Scientist: The target is an exo-alpha-sialidase from Leptospira brenneri, possibly a single domain: MDDTPLPRLVDDLTSITFGKGVFVAVARSGIRQILVSWNGVDWFSYAGHDAGYWEEVHYANGLFIASASGGSGSRIMSSTDGLFWTSRIPTAPNPYKAIGFGNDTWVILATNGTLESRVQWATWKKN

The starting binder is a nanobody, with both chains numbered sequentially: QVQLQESGGGLVQAGGSLRLSCATSTHLSSLLLVAWFRQAPGKEREFVAVLGLQNDRTDYANSVKNRFTISRDNAKNTVYLQMNSLKPEDTAVYYCAAKDEGDPYIGPGGSPNWGQGTQVTVSS

Predicted starting complex, target first:
């Protein structure tokens, strides 16, 4: 009996969304923290922009946004296709988690009770 | 940045076949995946097929399953899309895109280079 464990690619999957014909999932830990699938069965994984504690990913208005509650890098990233991600600089280095979109506005809320609701989230540029 | 060039499009009757090529500027072994997308006039760009270059896994949009096959030729640094049993609804500009294994970050703009694409026209 083969008792060699299969290597883990990803631990602590936290969130999944769908847009642009692709499922996108993120993980709080592991080496390859971004996962994509076009059929929901076969998955490809790869390292994100920075290692972080990725908590949520959300698709709306042509854009994927992901948020992290910790880590040394950018804690917000965006993508128009689910494959290529750009780091986004938040207004403050908060432990971000919840993501919503409505009325052309992105809102990202932090777990420390900080509340941000800003139109400029929807128009982020990388500085 | 990986440079990509699509070729092989053309006009074909329904039921016919074409093979598209995506030539890359680097060894395929340095890439994580290559994917094909298509865009018909007035529509958003949509996924067609993907090849994982480290594990040879493939996936396809439901609309092209069992008709299209993605494959590779490492010696030519080229990924192919074999399109069989073509239908008029397959008419579109076809684009390829690649994801680099060691590049988790894209600069300002956030997107890979999308080439000019290659036109596929399927007549009824």
């Amino acid at each position: 009996m083969d008792d060699t464990p299969l290597p883990r690619l990803v631990d602590d999957l936290t969130s999944i969304t769908f847009g642009k014909g692709v499922f996108v999932a993120v993980a709080r830990s592991g080496i390859r923290q971004i996962l994509v699938s076009w059929n929901g069965v076969d998955w490809f994984s790869y390292a994100g922009h920075d290692a972080g504690y990725w908590e949520e990913v959300h698709y709306a208005n042509g854009l994927f946004i992901a948020s992290a509650s910790g880590g040394s890098g950018s804690r917000i990233m965006s993508s128009t296709d689910g494959l290529f991600w750009t780091s986004r600089i938040p207004t403050a280095p908060n432990p971000y988690k919840a993501i919503g979109f409505g009325n052309d506005t992105w809102v990202i809320l932090a777990t420390n009770g900080t509340l941000e609701s800003r139109v400029q989230w929807a128009t982020w540029k990388k500085n | 940045q990986v440079q990509l060039q699509e070729s092989g499009g053309g006009l074909v009757q329904a039921g016919g076949s074409l093979r598209l090529s995506c030539a890359t500027s680097t060894h395929l072994s340095s890439l994580l995946l290559v994917a094909w997308f298509r865009q018909a006039p007035g529509k958003e760009r949509e996924f067609v097929a993907v090849l994982g270059l480290q594990n040879d896994r493939t996936d396809y949009a439901n609309s092209v399953k069992n008709r299209f096959t993605i494959s590779r030729d490492n010696a030519k640094n080229t990924v192919y899309l074999q399109m069989n049993s073509l239908k008029p609804e397959d008419t579109a500009v076809y684009y390829c895109a690649a994801k680099d294994e060691g590049d988790p970050y894209i600069g300002p703009g956030g997107s890979p280079n999308w080439g000019q694409g290659t036109q596929v026209t399927v007549s009824s």

How does it sit?

Colleague: The structures and effects here are computed predictions, plausible but unverified by measurement. The binder's framework F47 and CDR2 V50 and D59 gather around target W38, with V50 also against F44. CDR1, CDR3 and framework F37 cover target Y46, L83 and F84, while binder E101 forms a salt bridge with target R32.

Scientist: How would you rate V50I?

Colleague: Harmful, the prediction says. Valine rests on target W38 and F44, and with isoleucine no reliable pose emerges. The extra methyl group may be awkward in this setting.

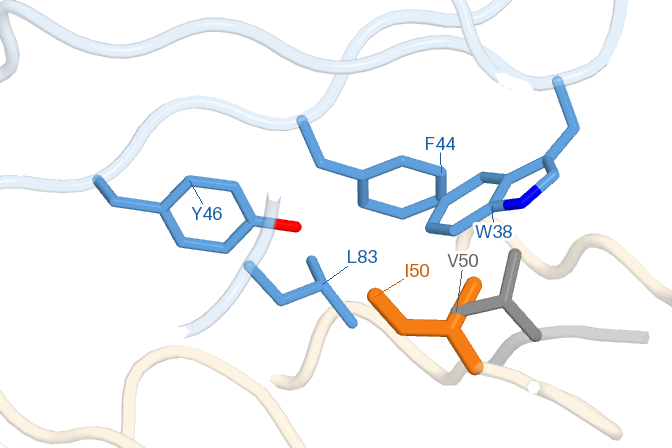
V50I near target W38, F44, Y46 and L83, with the old side chain gray, the new orange and target residues blue. Only one of the repeated predictions is pictured each time, with dashes for its possible hydrogen bonds; the discussion ignores those that don't recur across predictions.

Scientist: Up, down or flat for V50I with R57L and G102Y?

Colleague: Predicted binding goes up, making this the baseline. In a shifted pose, I50 reaches target L83 as well as W38 and F44. L57 in CDR2 settles against target D42 and F44, where arginine only grazed the surface. Position 102 has no lasting contact either way. Isoleucine's effect apparently depends on its companions.

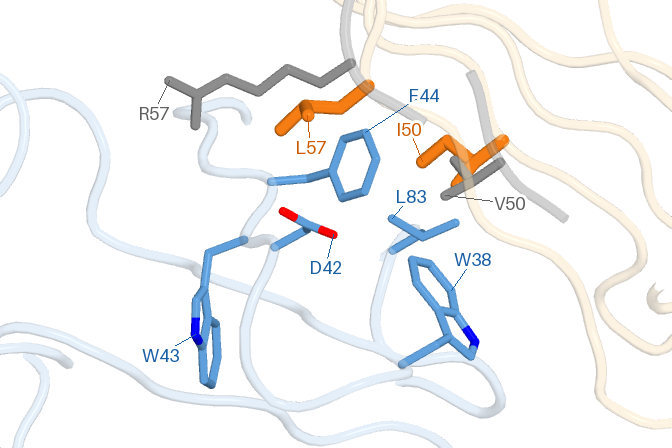
R57L and V50I with target W38, D42, W43, F44 and L83.

Scientist: Is binding worse after L32E and D103G?

Colleague: Yes, it is predicted to be worse. In CDR1, position 32 trades packing on target Y46 for a salt bridge with R32. Position 103 loses its faint touch on target G48, and binder K99 leaves F84. The new charge pair may not repay the lost packing.

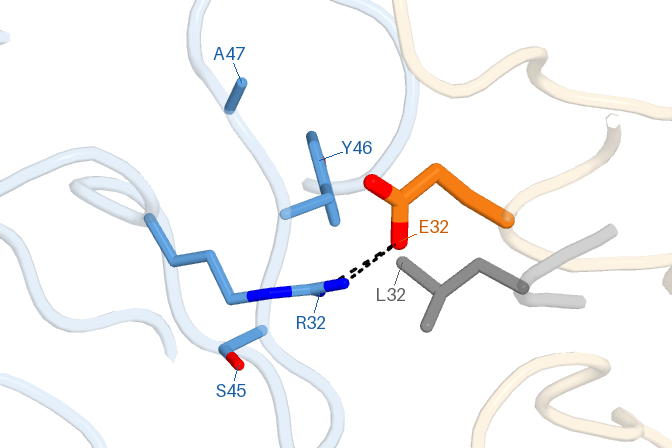
L32E with target R32, S45, Y46 and A47.

Scientist: Would L32E, D59S and E101R give a firmer hold?

Colleague: Yes, firmer in the model, and all three carry forward. The pose moves, and E32 keeps target Y46 while hydrogen bonding to the A47 backbone. Binder L33 gains target F44, Y46 and F84. That aromatic packing may outweigh the lighter contact at 59 and the lost salt bridges from binder E101 and E44 to target R32 and K20.

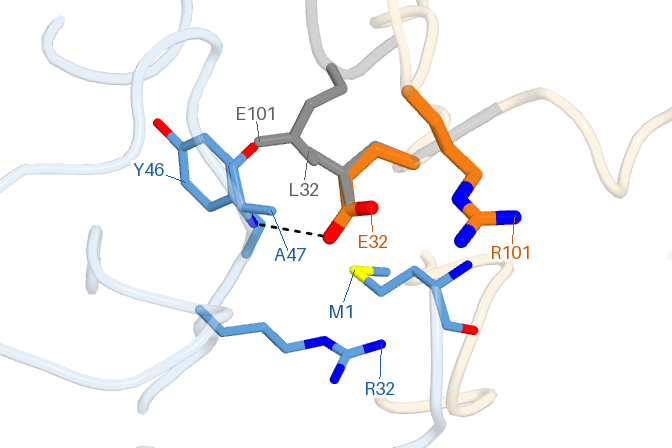
L32E and E101R near target R32, Y46 and A47, with the old binder laid onto the new pose.

Scientist: Does Q54Y outperform the baseline?

Colleague: No, it is predicted to underperform. Glutamine has no stable partner, whereas this CDR2 tyrosine lies against target R32 and hydrogen bonds to the S45 backbone. But the binder shifts, breaking contacts with target F44, N39 and D42, which probably costs more than the tyrosine adds.

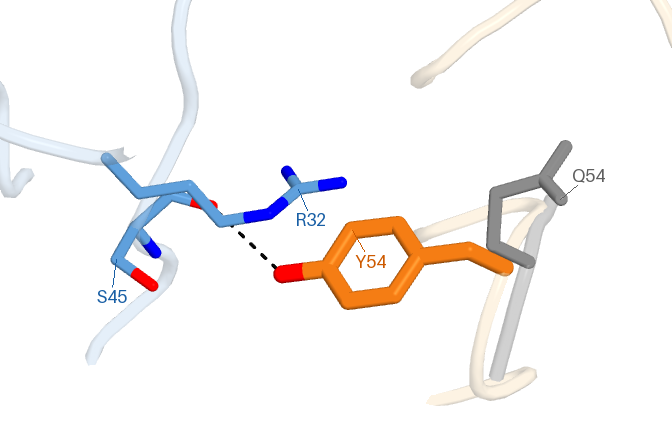
Q54Y near target R32 and S45, with the old binder laid onto the new pose.

Scientist: How do you rate L33K, I50V and G107W?

Colleague: Very harmful, by prediction, with no dependable pose. In the baseline, L33 and I50 cover target F44, Y46, L83 and F84, while G107 has no settled contact. Putting lysine's charge on that hydrophobic patch is a plausible cause, though it is not isolated.

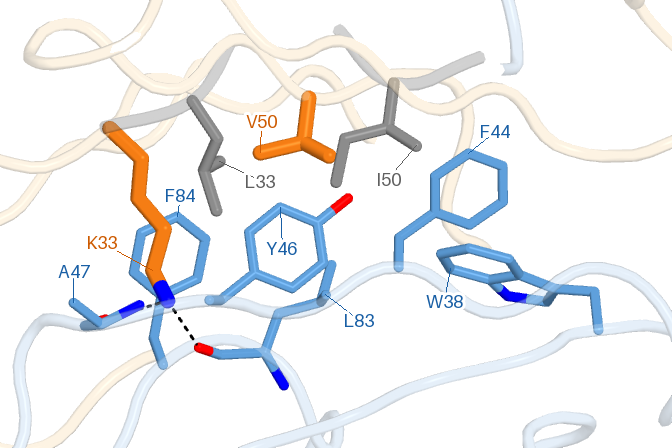
L33K and I50V with target W38, F44, Y46, L83 and F84.

Scientist: Which way does binding go with L51M, A97N and Y105F?

Colleague: Down, in the model. Position 51 still grazes target F44 and 97 still meets F84, but 105 in CDR3 leaves F84 and only brushes H49. Despite some new contacts, the shifted pose takes binder E32 off target A47 and brings binder R101 near target R32, where like charges may repel.

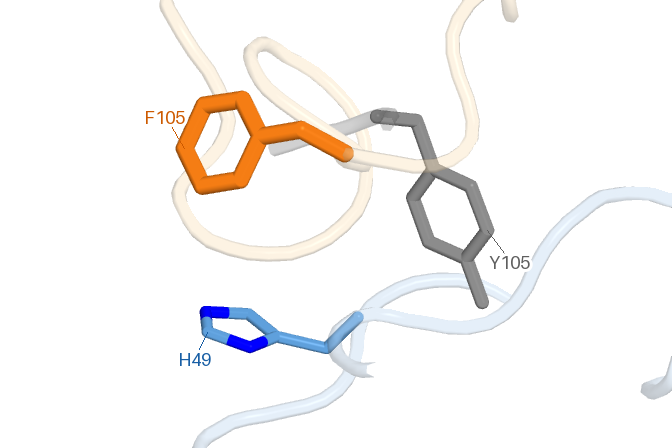
Y105F near target H49, with the old binder laid onto the new pose.

Scientist: Does N55D make it a worse binder?

Colleague: No, it is predicted to bind better, and becomes the baseline. This CDR2 asparagine only skims target R32 and S45. Aspartate, nearly the same shape, packs against R32 and forms a salt bridge, so the charge probably explains the gain. Binder P112 also picks up target F84.

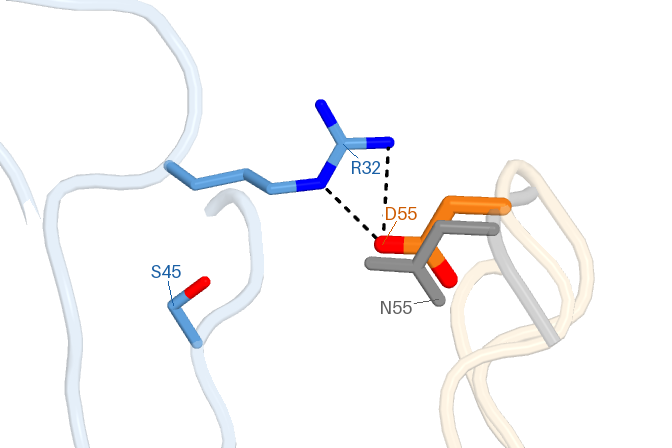
N55D with target R32 and S45.

Scientist: Would it hold more firmly with K99V and Y105G?

Colleague: Yes, a firmer hold is predicted, and both CDR3 substitutions stay. Lysine contacts target Y46, G48, F84 and the A47 backbone; valine sits on Y46 and L83, which suit a compact hydrophobic group. Position 105 goes from grazing target K126 to skimming A47 through H49 and W85. As the pose shifts, binder E32 pairs with target R32, F37 meets target W38, and S59 hydrogen bonds to target N39. Either substitution could drive this.

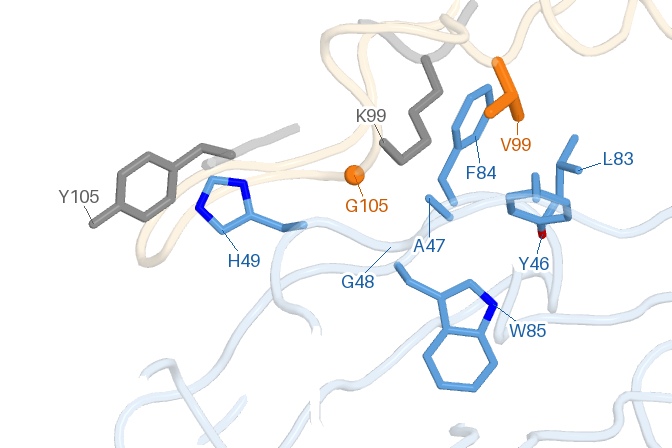
K99V and Y105G with target Y46, H49, L83, F84 and W85.

Scientist: Is it fair to say I50L, G52P and G107F beat that baseline?

Colleague: No, predicted binding falls far short. L50 keeps target W38 and F44, and P52 presses closer to F44, but F107 loses glycine's light contact with target H49, T86 and S87. The binder moves, and its F37, L57 and S59 lose contacts. One or both glycines may provide necessary room.

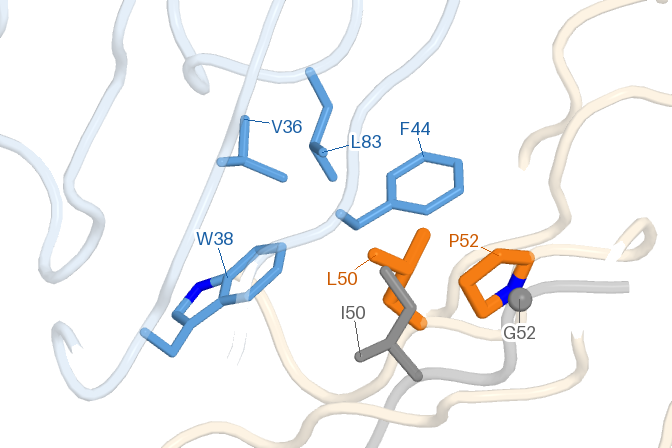
I50L and G52P with target V36, W38, F44 and L83.

Scientist: What is your rating of E32D with L33I?

Colleague: Strongly harmful, according to the model. D32 retains target R32 and Y46, and I33 adds F44 to Y46 and L83, so the local contacts don't explain it. The cost may lie farther away, where binder F37 leaves target W38 and S59 loses its hydrogen bonds to target N39 and D42.

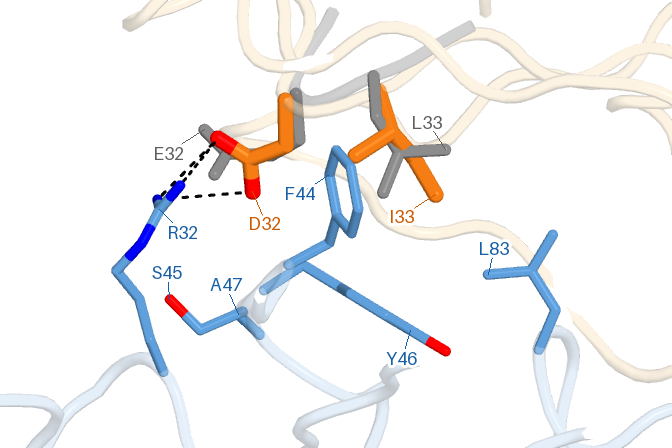
E32D and L33I with target R32, F44, Y46 and L83.

Scientist: Up, down or flat for T58S?

Colleague: Flat, as predicted, so the baseline keeps threonine. Either CDR2 residue only brushes target D42 and F44, suggesting that threonine's methyl group contributes little.

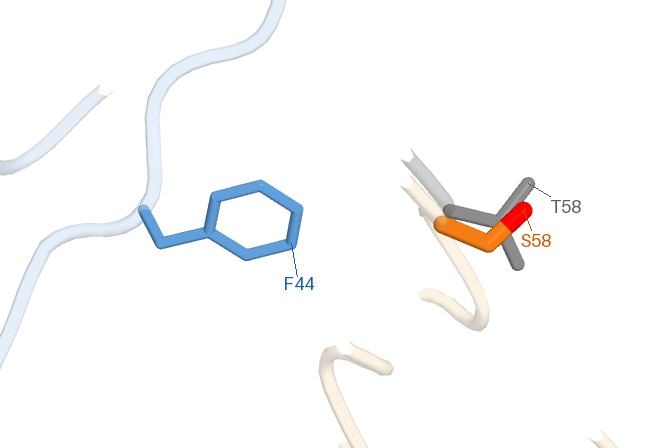
T58S with target F44.

Scientist: Is the candidate with G105L, I106M and G107S worse?

Colleague: Yes, its computed binding is far worse. L105 gains packing on target H49, but position 106 loses its backbone hydrogen bonds to W85 and S87 and its contact with T86. Binder residues 107 and 108 come away too. Methionine has the same backbone groups as isoleucine, so I suspect the loop's shape changes.

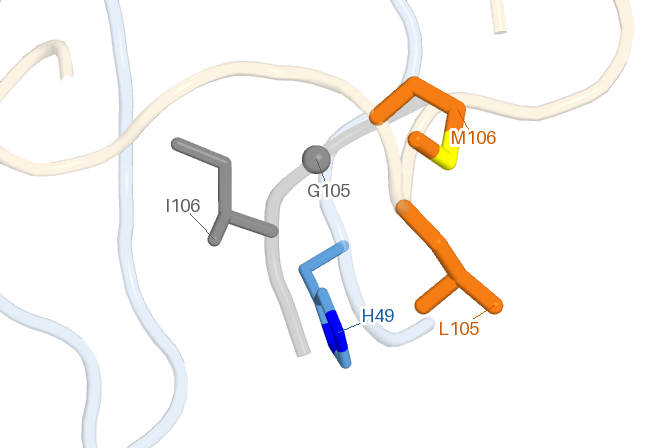
I106M and G105L near target H49, with the old binder laid onto the new pose.

Scientist: Would L33K, I50M and G105S tighten the grip?

Colleague: No, the expected grip is far weaker, and no trustworthy pose appears. Baseline L33 lies on target Y46 and L83, I50 on W38 and F44, and G105 lightly near H49. Burying a lysine is again a suspect, but the other substitutions may contribute.

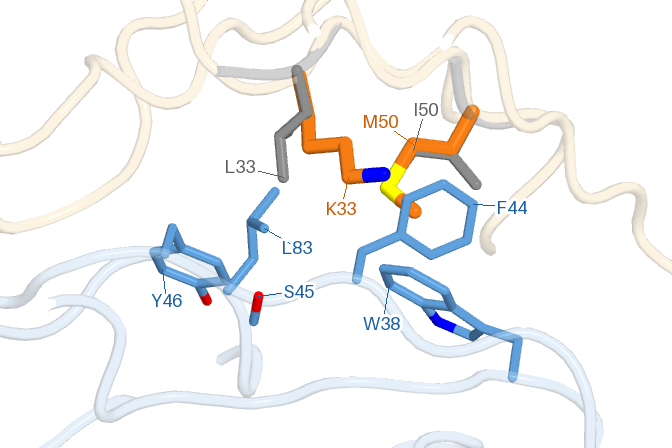
L33K and I50M near target W38, F44, Y46 and L83, with the candidate laid onto the earlier pose.

Scientist: Do I50Y and G107Y outperform the baseline?

Colleague: No, they are predicted to underperform badly. Y50 still meets target W38 and F44, but Y107 loses glycine's light contacts, and the altered pose pulls binder E32 and L33 off target Y46. The rings may be too bulky for this fit.

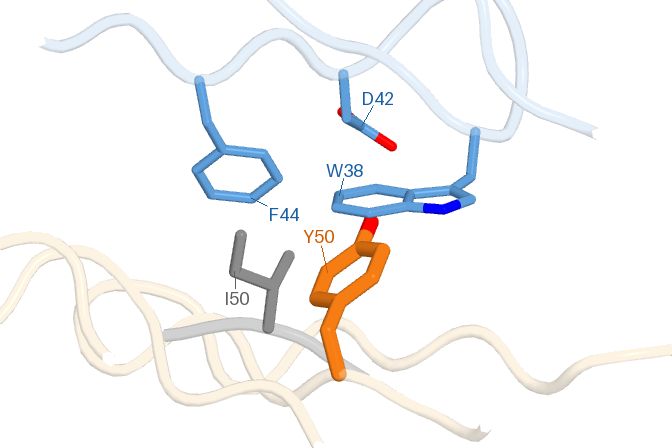
I50Y with target W38, D42 and F44.

Scientist: How would you rate G52P with A97G?

Colleague: Very harmful in the prediction. Proline adds packing on target F44, while removing the methyl at 97 in CDR3 leaves it scarcely touching F84. The pose changes, separating binder E32, F37 and L57 from target Y46, W38 and F44, respectively. Both candidates with P52 fare poorly, though neither isolates it.

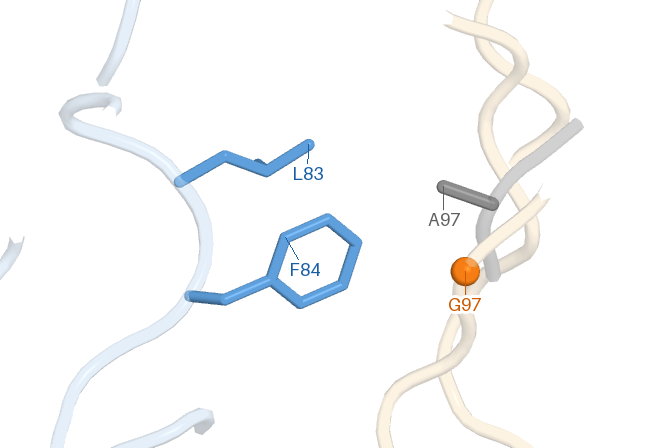
A97G with target L83 and F84.

Scientist: Where does binding go with I50T, V99F and P104F?

Colleague: Sharply down, in the model. T50 keeps target W38 but loses F44, F99 swaps Y46 for F84, and F104 loosens proline's contact with A47 and G48. Binder I106 also loses its backbone bond to target W85, so the larger side chains may displace CDR3.

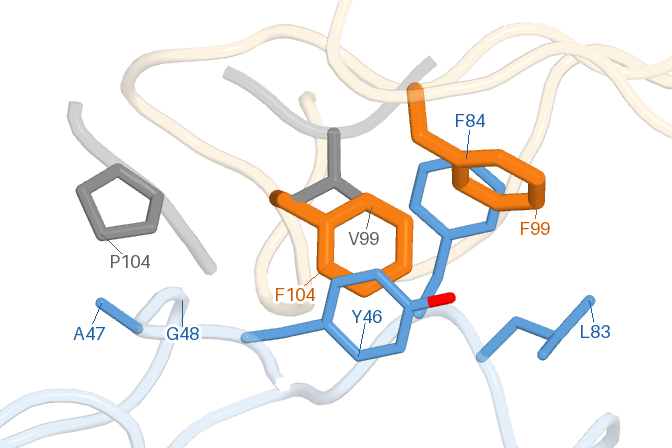
V99F and P104F with target Y46, A47, G48, L83 and F84.

Scientist: Which design comes out best overall?

Colleague: The one carrying L32E, V50I, N55D, R57L, D59S, K99V, E101R, G102Y and Y105G. It is predicted to bind far better than the start, with a confidently modelled interface: QVQLQESGGGLVQAGGSLRLSCATSTHLSSLELVAWFRQAPGKEREFVAILGLQDDLTSYANSVKNRFTISRDNAKNTVYLQMNSLKPEDTAVYYCAAVDRYDPGIGPGGSPNWGQGTQVTVSS

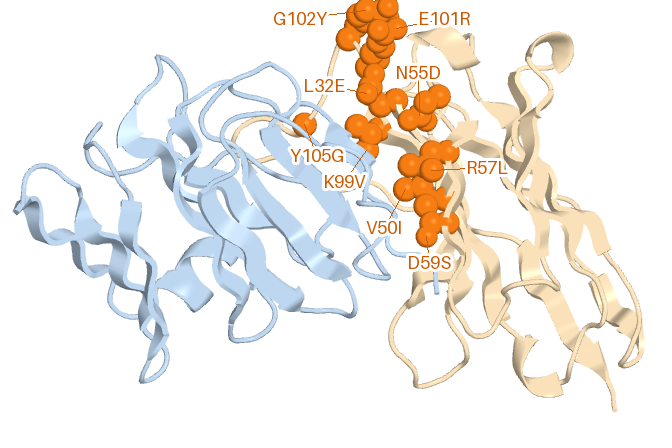
The whole final complex, with the target pale blue, the binder pale orange and side chains that differ from the start as orange spheres.

Scientist: What does this target want from a binder?

Colleague: The predictions favor hydrophobic cover over target W38, F44, Y46, L83 and F84. The binder supplies modest aliphatic side chains at L33, I50, L57, A97 and V99, supported by P112 and the framework aromatics F37, F47 and W114.

Around that patch, they favor acidic binder residues near the target's positive charges: E32 by R32, and E44 by K20. D55 also helps when introduced, though its salt bridge is not among the final design's main contacts. A small polar S59 hydrogen bonds to target N39 and D42. In CDR3, the I106 backbone pairs with target W85 and S87, flanked by glycines and prolines.

They disfavor candidates with lysine at binder position 33, proline at 52, aromatic bulk at 50, 99 or 104, or a replacement for G107, although all that evidence comes from combined substitutions. Above all, they discourage adding a local contact at the expense of those already holding the pose.